# Reading an antibody interface with ORF51, residue by residue

The target is ORF51, a protein from Nitrosopumilaceae spindle-shaped virus. The sequence used here may represent a single domain.

Target sequence: MNLQEIENCIIAVKPTMKEEFQAHFLRAICESENFEDSKPNIQKRMMELYPTKIGYNWASCPVWKAVLNKQCPSKEKLFSFDKKTKVYKMNNDEPITEAQREKLIGLVRDLLK

The binding site consists mostly of loops and is rich in charged and polar side chains. The binder is an antibody Fv, made of a heavy and a light variable domain.

Starting design: VH: EVQLVQSGAEVKKPGASVKVSCKASGYTITDYDMYWVRQAPGQGLEWIGEIHERYDLINFNEKFKSRATLTVDTSTSTAYLELSSLRSEDTAVYYCARGTGGSYWGQGTLVTVSS VL: DIQMTQSPSSLSASVGDRVTITCKASQNIDDDLAWFQQKPGKAPKGLIRSADSLKSGVPSRFSGSGSGTDFTLTISSLQPEDFATYYCQQSDSDEDTFGQGTKVEIK

Co-folded model of the target and the binder:
Amino acid sequence: MNLQEIENCIIAVKPTMKEEFQAHFLRAICESENFEDSKPNIQKRMMELYPTKIGYNWASCPVWKAVLNKQCPSKEKLFSFDKKTKVYKMNNDEPITEAQREKLIGLVRDLLK
Amino acid sequence: EVQLVQSGAEVKKPGASVKVSCKASGYTITDYDMYWVRQAPGQGLEWIGEIHERYDLINFNEKFKSRATLTVDTSTSTAYLELSSLRSEDTAVYYCARGTGGSYWGQGTLVTVSS
Amino acid sequence: DIQMTQSPSSLSASVGDRVTITCKASQNIDDDLAWFQQKPGKAPKGLIRSADSLKSGVPSRFSGSGSGTDFTLTISSLQPEDFATYYCQQSDSDEDTFGQGTKVEIK
Repeated sequence: MNLQEIENCIIAVKPTMKEEFQAHFLRAICESENFEDSKPNIQKRMMELYPTKIGYNWASCPVWKAVLNKQCPSKEKLFSFDKKTKVYKMNNDEPITEAQREKLIGLVRDLLK
Repeated sequence: EVQLVQSGAEVKKPGASVKVSCKASGYTITDYDMYWVRQAPGQGLEWIGEIHERYDLINFNEKFKSRATLTVDTSTSTAYLELSSLRSEDTAVYYCARGTGGSYWGQGTLVTVSS
Repeated sequence: DIQMTQSPSSLSASVGDRVTITCKASQNIDDDLAWFQQKPGKAPKGLIRSADSLKSGVPSRFSGSGSGTDFTLTISSLQPEDFATYYCQQSDSDEDTFGQGTKVEIK
């Protein structure tokens, strides 16, 4: 996906009773090196970012990925899971700069307002 | 701009080795999986193996496992395929490609093995 | 290893035709399937990732579908530049495999 497609996917995330956890998951990956990370590291980062939040079901990472992909208006999926490396990865075709990272994080934060 | 630029064509004798280079630019080579694929004349694509430096991941097609070596030189942003004990059936165009779904491919390197 | 079988091996079609190519895996590969296009003398080009995810810059007449073992690439209205060989590739296992290819020729 190019950057504009990624931004459009983030903006398209819809309010649901479970959107909060999906947005926390999405932010944790956006803060990860190269927009990818393992489940344990994503879990740790979500708890660091949202230290008062309770009720995460860590078996739900595949569900959060699937919901985020389904809500994305692009034909390309926003996230993949690599069975060889055990990481969840944002499907960016080009490297994302630190300024672009901060913009994406801002869009994700807007989901929680 | 992401680019993969491969070394030039090679002519080898049976029993020799060849080392094909793939220089990556426009991204950090350790951040993505690198595939190696070959195509014999008039034939389909054959997956050789993969290397992901960040995750210390190397996998091979079993057919090549005993003869193939995959490396990455991070200081030059260059991936290498070395294939030893060459035979005439190793005559092919050799490609490097970045990651699942092959967003970026090298231009190919023709390796000819003849006596 | 996982065997990938494409059908048909070749086909002849006219500009404007709807073309369907299938790929069958010997075991469940979830959606870990990609489609590639290759023209003579050129490197392959990625079209579709994760069975149905169209890559950026690929025309919308290309689409993919399927999961598990049965996958389809569809070209809704064949264009002159679409005459090429098409490959599927699975990446579910540690040893990736390509299908044998489907050559799409002008009729």

Binder residues carry the prefix H: for the heavy chain or L: for the light chain, and residues without a prefix belong to the target. Numbering is sequential along each chain and follows no antibody scheme. All structures and binding effects described here are computed, and none is measured.

In the starting model, the light chain meets the target loop containing Lys75, Glu76 and Lys77, and also reaches Lys83, Asn91 and the helical residue Glu5. The heavy chain meets Glu33, Asn34 and Glu36, the strand residues Val87 and Lys89, and the loop from Asn92 to Pro95. Both chains contact Lys84.

In each round, a script makes one or two substitutions in the baseline, meaning the best design so far. A variant that is predicted to bind better becomes the next baseline.

## The target loops around Lys77 and Lys84

Round 1 tries H:G26A + L:S93N, which is predicted to be an affinity-reducing change. In the baseline, H:Gly26 in CDR-H1 only grazes Pro95, while L:Ser93 in CDR-L3 hydrogen-bonds to Lys84 through its own backbone. The variant cannot be placed reliably on the target, so its contacts are unknown. Either substitution might alter the shape of its loop, but their effects cannot be separated, and neither is kept.

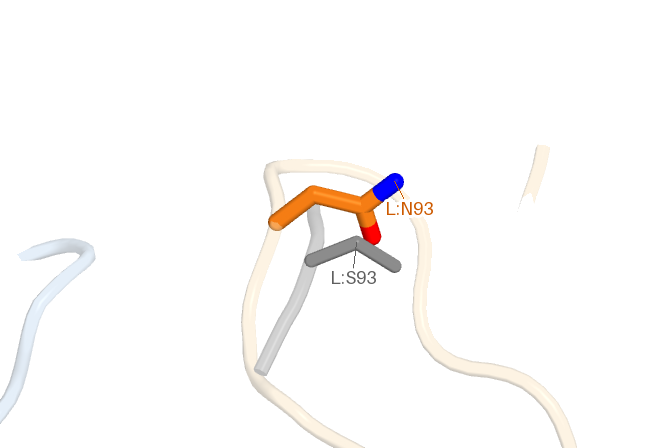
Close-up of L:S93N, with the old side chain in gray and the new one in orange; target residues, blue in these views, are too distant to appear here. Dashes in these pictures mark polar contacts in a single prediction; the text counts only contacts that most of the models share.

Round 2 tests H:L57K, which the computation predicts will weaken binding. H:Leu57 in CDR-H2 rests against Lys84, whose long hydrocarbon stem makes a reasonable partner for leucine. No dependable model of the new complex emerges, but a plausible inference is that lysine gives up this nonpolar fit and brings two positive charges together. The leucine stays.

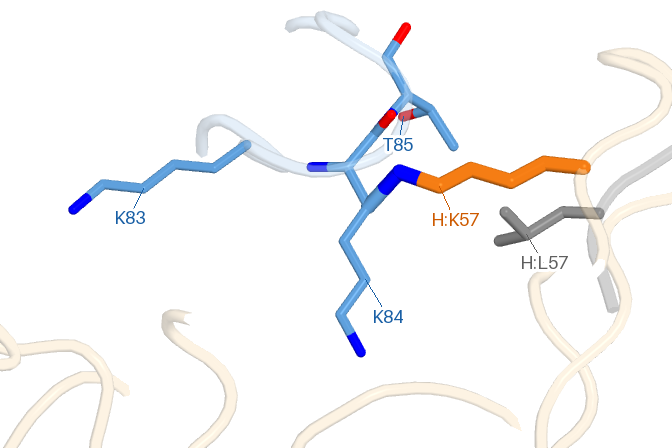
H:L57K, shown with target Lys83, Lys84 and Thr85.

In round 3, L:S53K is predicted to render the binder less sticky toward the target. L:Ser53 in CDR-L2 lies against Lys77 and hydrogen-bonds to its backbone. Where the variant sits is uncertain. A lysine may be too long for this close approach, and its charge may be unwelcome near Lys75 and Lys77. The baseline is unchanged.

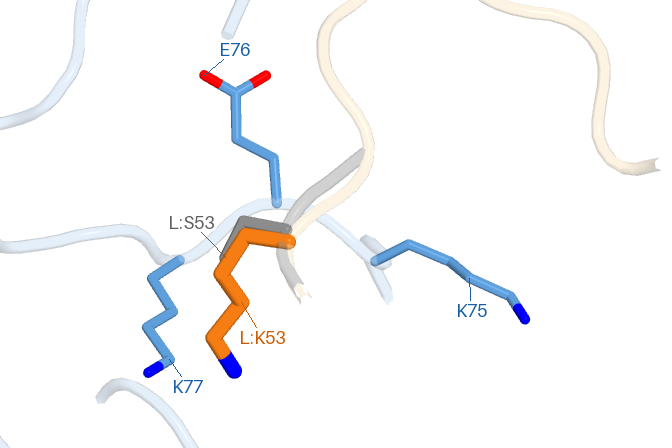
The L:S53K variant laid onto the baseline pose, with target Lys75, Glu76 and Lys77.

Round 4 compares H:E50T + H:H52N with the baseline, and of the two, the better predicted binder is the baseline. Both positions lie in CDR-H2, where H:Glu50 presses against Lys84 and forms a salt bridge with it, while H:His52 only brushes Thr85. Threonine is shorter than glutamate and uncharged, so loss of the bridge is the natural suspect. However, the variant has no trustworthy pose, and neither substitution is tested alone. Both are dropped.

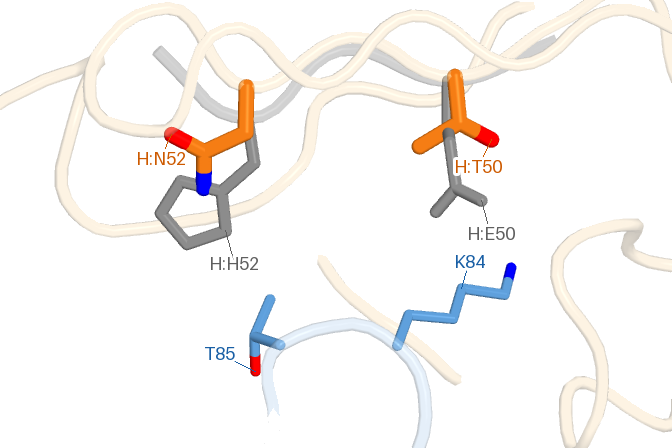
The H:E50T + H:H52N variant laid onto the baseline pose, with target Lys84 and Thr85.

## Contacts at target Asp93, Lys84 and Asn34

In round 5, the predicted binding call for H:S103K is a gain. H:Ser103 in CDR-H3 scarcely reaches Asp93, whereas the lysine lies against it and forms a salt bridge. Another bridge appears elsewhere, between L:Lys55 and Glu76. The likely lesson is that local charge matters: this lysine meets an acid, while those of rounds 2 and 3 are introduced beside target lysines. H:S103K enters the baseline.

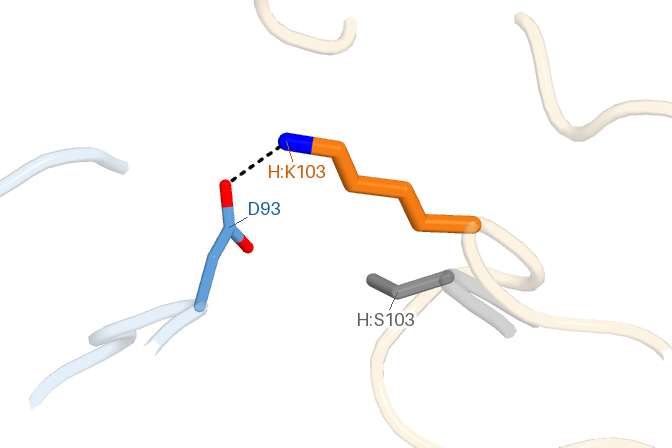
H:S103K, shown with target Asp93.

Round 6 introduces L:D94N, which is expected to make the antibody bind far worse. L:Asp94 in CDR-L3 has only a marginal contact with Lys84, and the variant yields no reliable complex, so the contacts do not explain so large an effect. Because asparagine keeps roughly the shape of aspartate without its charge, longer-range attraction to Lys84 may be involved. The aspartate is retained.

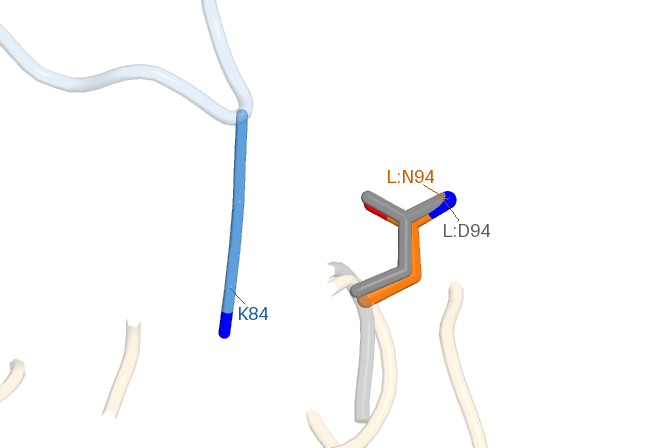
L:D94N, shown with target Lys84.

Round 7 tries H:D31H, modelled as an affinity-enhancing change. At this CDR-H1 position, both residues sit against Asn34 and hydrogen-bond to it through their backbone, so the contacts offer no clear reason. One possibility is that removing a negative charge near Glu33 relieves repulsion. H:D31H is carried forward alongside H:S103K.

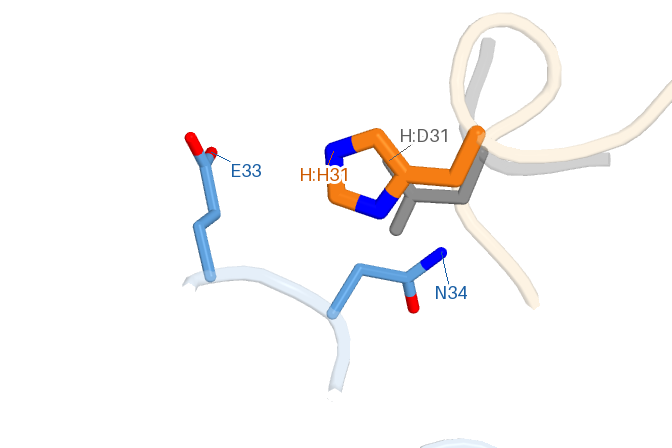
H:D31H, shown with target Glu33 and Asn34.

## The target's Lys83 and Lys84 pair

Round 8 combines H:L57P + L:D96Y, and the computation predicts much weaker binding. Both original residues engage Lys84, H:Leu57 by packing and L:Asp96 in CDR-L3 by a salt bridge. Proline restricts the backbone, and tyrosine replaces a compact acid with a bulky neutral ring. Either could disrupt the surroundings of Lys84, but there is no dependable pose to inspect and the effect cannot be divided between them. The pair is discarded.

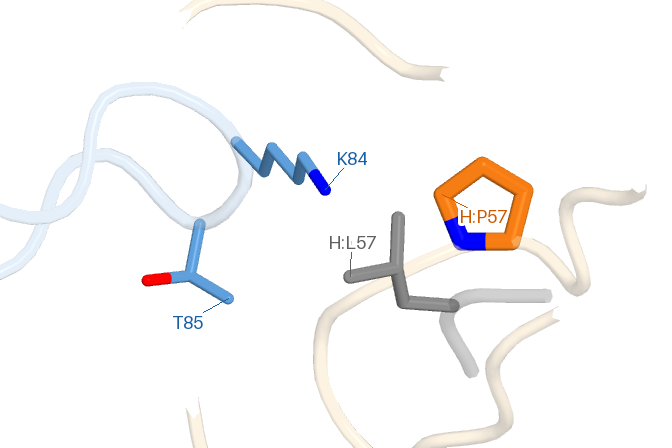
H:L57P, with the variant laid onto the baseline pose beside target Lys84 and Thr85.

In round 9, L:D30F leaves the binder far less sticky toward the target in the prediction. L:Asp30 in CDR-L1 forms a salt bridge with Lys83, as do L:Asp32 and L:Asp92. The variant's placement is unresolved, but phenylalanine cannot supply that charge pairing, and its hydrophobic ring probably suits this polar cluster poorly. The neighboring acids apparently do not compensate, and L:Asp30 stays.

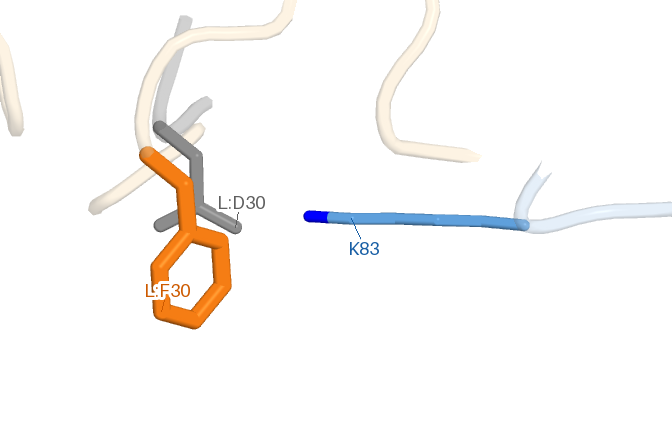
L:D30F, shown with target Lys83.

## CDR-L2 and the target loop from Asn91 to Pro95

Round 10 sets H:R98S + L:S53W against the baseline, and the baseline is the better predicted binder. H:Arg98 in CDR-H3 hydrogen-bonds to the backbone of Asp93, while serine makes no lasting contact with the target. At L:53, tryptophan gives up the hydrogen bond to the Lys77 backbone and spreads across Glu76, Lys77, Ser80 and Asn91.

The effects extend further. H:Val2 gains packing with Pro95, H:Arg54 gains packing with Glu33, and H:Tyr104 gains a hydrogen bond to the Asp93 backbone. Meanwhile, H:Tyr32 loses its packing with Lys89, and the salt bridges from H:Arg54 to Glu36 and from H:Lys103 to Asp93 disappear. The added contact seems not to repay the lost polar interactions, although neither substitution can be blamed alone. Neither is kept.

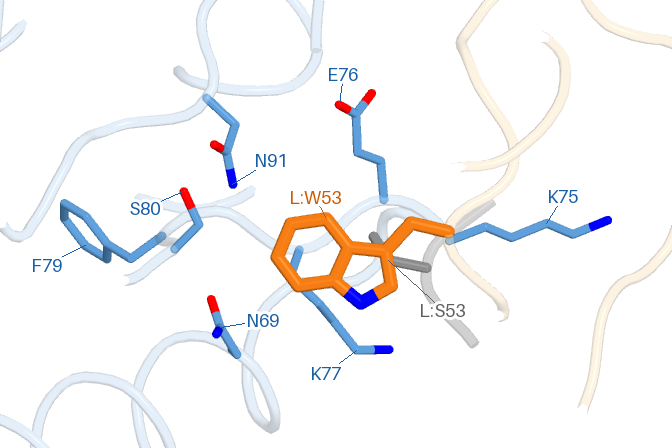
L:S53W, shown with target Asn69, Lys75, Glu76, Lys77, Phe79, Ser80 and Asn91.

In round 11, the computed binding call for H:Y27F is a loss. H:Tyr27 in CDR-H1 rests on Pro95, but phenylalanine, which lacks only the hydroxyl, hardly reaches it. H:Tyr32 also loses its packing with Lys89 and its hydrogen bond to Asn92, and H:Lys103 no longer packs against Asp93. The hydroxyl may therefore help seat this whole part of the heavy chain. The tyrosine remains.

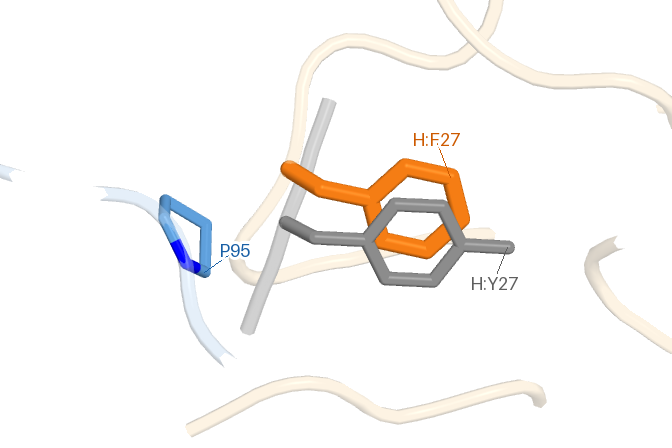
H:Y27F, shown with target Pro95.

Round 12 introduces L:S53G + L:S91F, which is expected to make the antibody bind better. Glycine gives up serine's hydrogen bond and packing, keeping only light contact with Lys75 and Lys77. At L:91 in CDR-L3, phenylalanine merely skims Lys84, as serine does. The new contact lies elsewhere, with L:Lys55 settling against Glu76. Glycine may let CDR-L2 adjust, or phenylalanine may brace the binder's own loops, but the credit belongs to the pair. Both join the baseline.

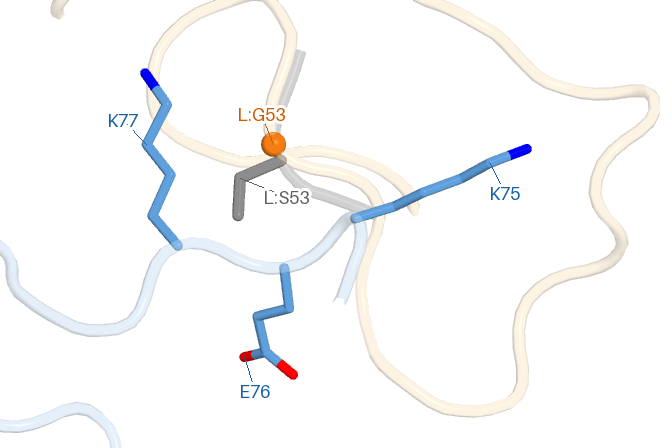
L:S53G, shown with target Lys75, Glu76 and Lys77.

Round 13 tries H:T100N, predicted to be a roughly affinity-neutral change. H:Thr100 in CDR-H3 has no persistent target contact. Asparagine comes just within reach of Ser80, Lys89, Asn91 and Asn92, but forms no hydrogen bond or firm packing with them. Proximity alone seems to add little, and the baseline keeps threonine.

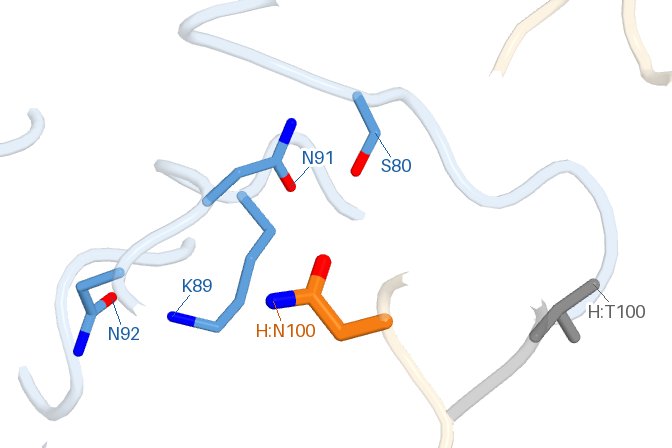
H:T100N, with the baseline binder laid onto the variant's pose beside target Ser80, Lys89, Asn91 and Asn92.

## Target Glu36 and the stretch from Lys84 to Val87

Round 14 tests H:Y55D, which the computation predicts will greatly weaken binding. H:Tyr55 in CDR-H2 does two jobs, hydrogen-bonding to Glu36 and lying across Glu36, Thr85 and Val87. The variant cannot be positioned with confidence. Aspartate is presumably too small to cover that surface, and it would bring a negative charge toward Glu36. The substitution is set aside.

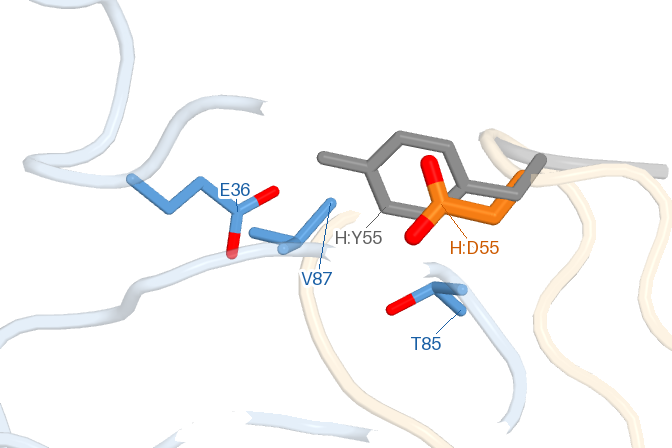
The H:Y55D variant laid onto the baseline pose, with target Glu36, Thr85 and Val87.

In round 15, H:T100N + L:D96E is predicted to render the binder stickier toward the target. H:Asn100 again makes only glancing contacts, here with Lys89, Asn91 and Asn92. L:Glu96 preserves the aspartate's salt bridge to Lys84 with a side chain one carbon longer. The backbones of L:Ser93 and L:Asp94 also gain hydrogen bonds to Lys84, the former restoring a contact seen in the starting model.

Since H:T100N alone is about neutral, the comparison points to L:D96E, whose extra reach may let CDR-L3 fit more closely around the lysine. Cooperation between the two substitutions remains possible. Both are kept.

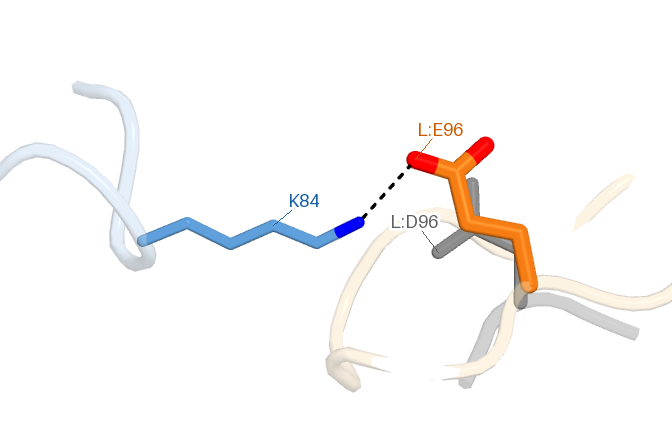
L:D96E, shown with target Lys84.

## The interface as a whole

The best design overall is the round 15 variant, which carries H:D31H + H:T100N + H:S103K + L:S53G + L:S91F + L:D96E. It is predicted to bind far better than the starting design, and its modelled interface is of moderate confidence.

Final design: VH: EVQLVQSGAEVKKPGASVKVSCKASGYTITHYDMYWVRQAPGQGLEWIGEIHERYDLINFNEKFKSRATLTVDTSTSTAYLELSSLRSEDTAVYYCARGNGGKYWGQGTLVTVSS VL: DIQMTQSPSSLSASVGDRVTITCKASQNIDDDLAWFQQKPGKAPKGLIRSADGLKSGVPSRFSGSGSGTDFTLTISSLQPEDFATYYCQQFDSDEETFGQGTKVEIK

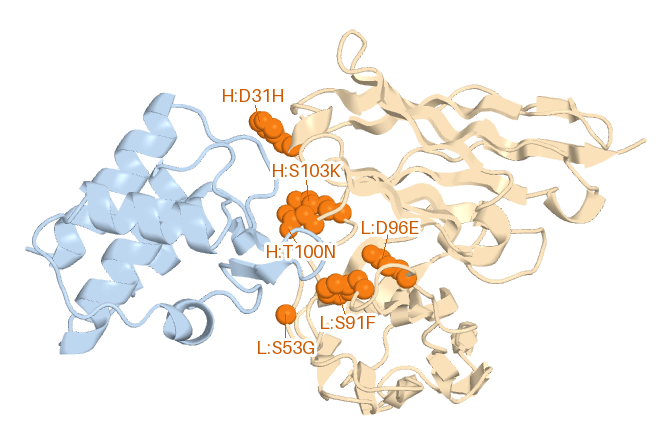
The whole final complex, with the target in pale blue, the binder in pale orange and the side chains that differ from the start as orange spheres.

The predictions favor a binder that matches ORF51's charges patch by patch. Around Lys84, they favor glutamates at H:50 and L:96, aspartate at L:94 and a nonpolar leucine at H:57. Lys83 pairs with aspartates at L:30, L:32 and L:92, and Lys77 with those at L:31 and L:52, although of these only L:30 is tested by substitution. The target's acids take basic partners: H:Lys103 for Asp93, H:Arg54 for Glu33 and Glu36, and L:Lys55 for Glu76 and Asp93.

Beyond charge pairing, the predictions favor tyrosine at H:27 against Pro95 and at H:55 across Glu36, Thr85 and Val87. Histidine is preferred to aspartate at H:31, where it hydrogen-bonds to Glu33 in the final model. A small residue at L:53, phenylalanine at L:91 and arginine at H:98 also fit the results, though that evidence comes mostly from paired substitutions.

The changes to avoid, as far as the predictions go, are removing acids near Lys83 and Lys84, adding lysines beside the target's own, trimming the tyrosines at H:27 and H:55, and trading hydrogen bonds or salt bridges for bulk.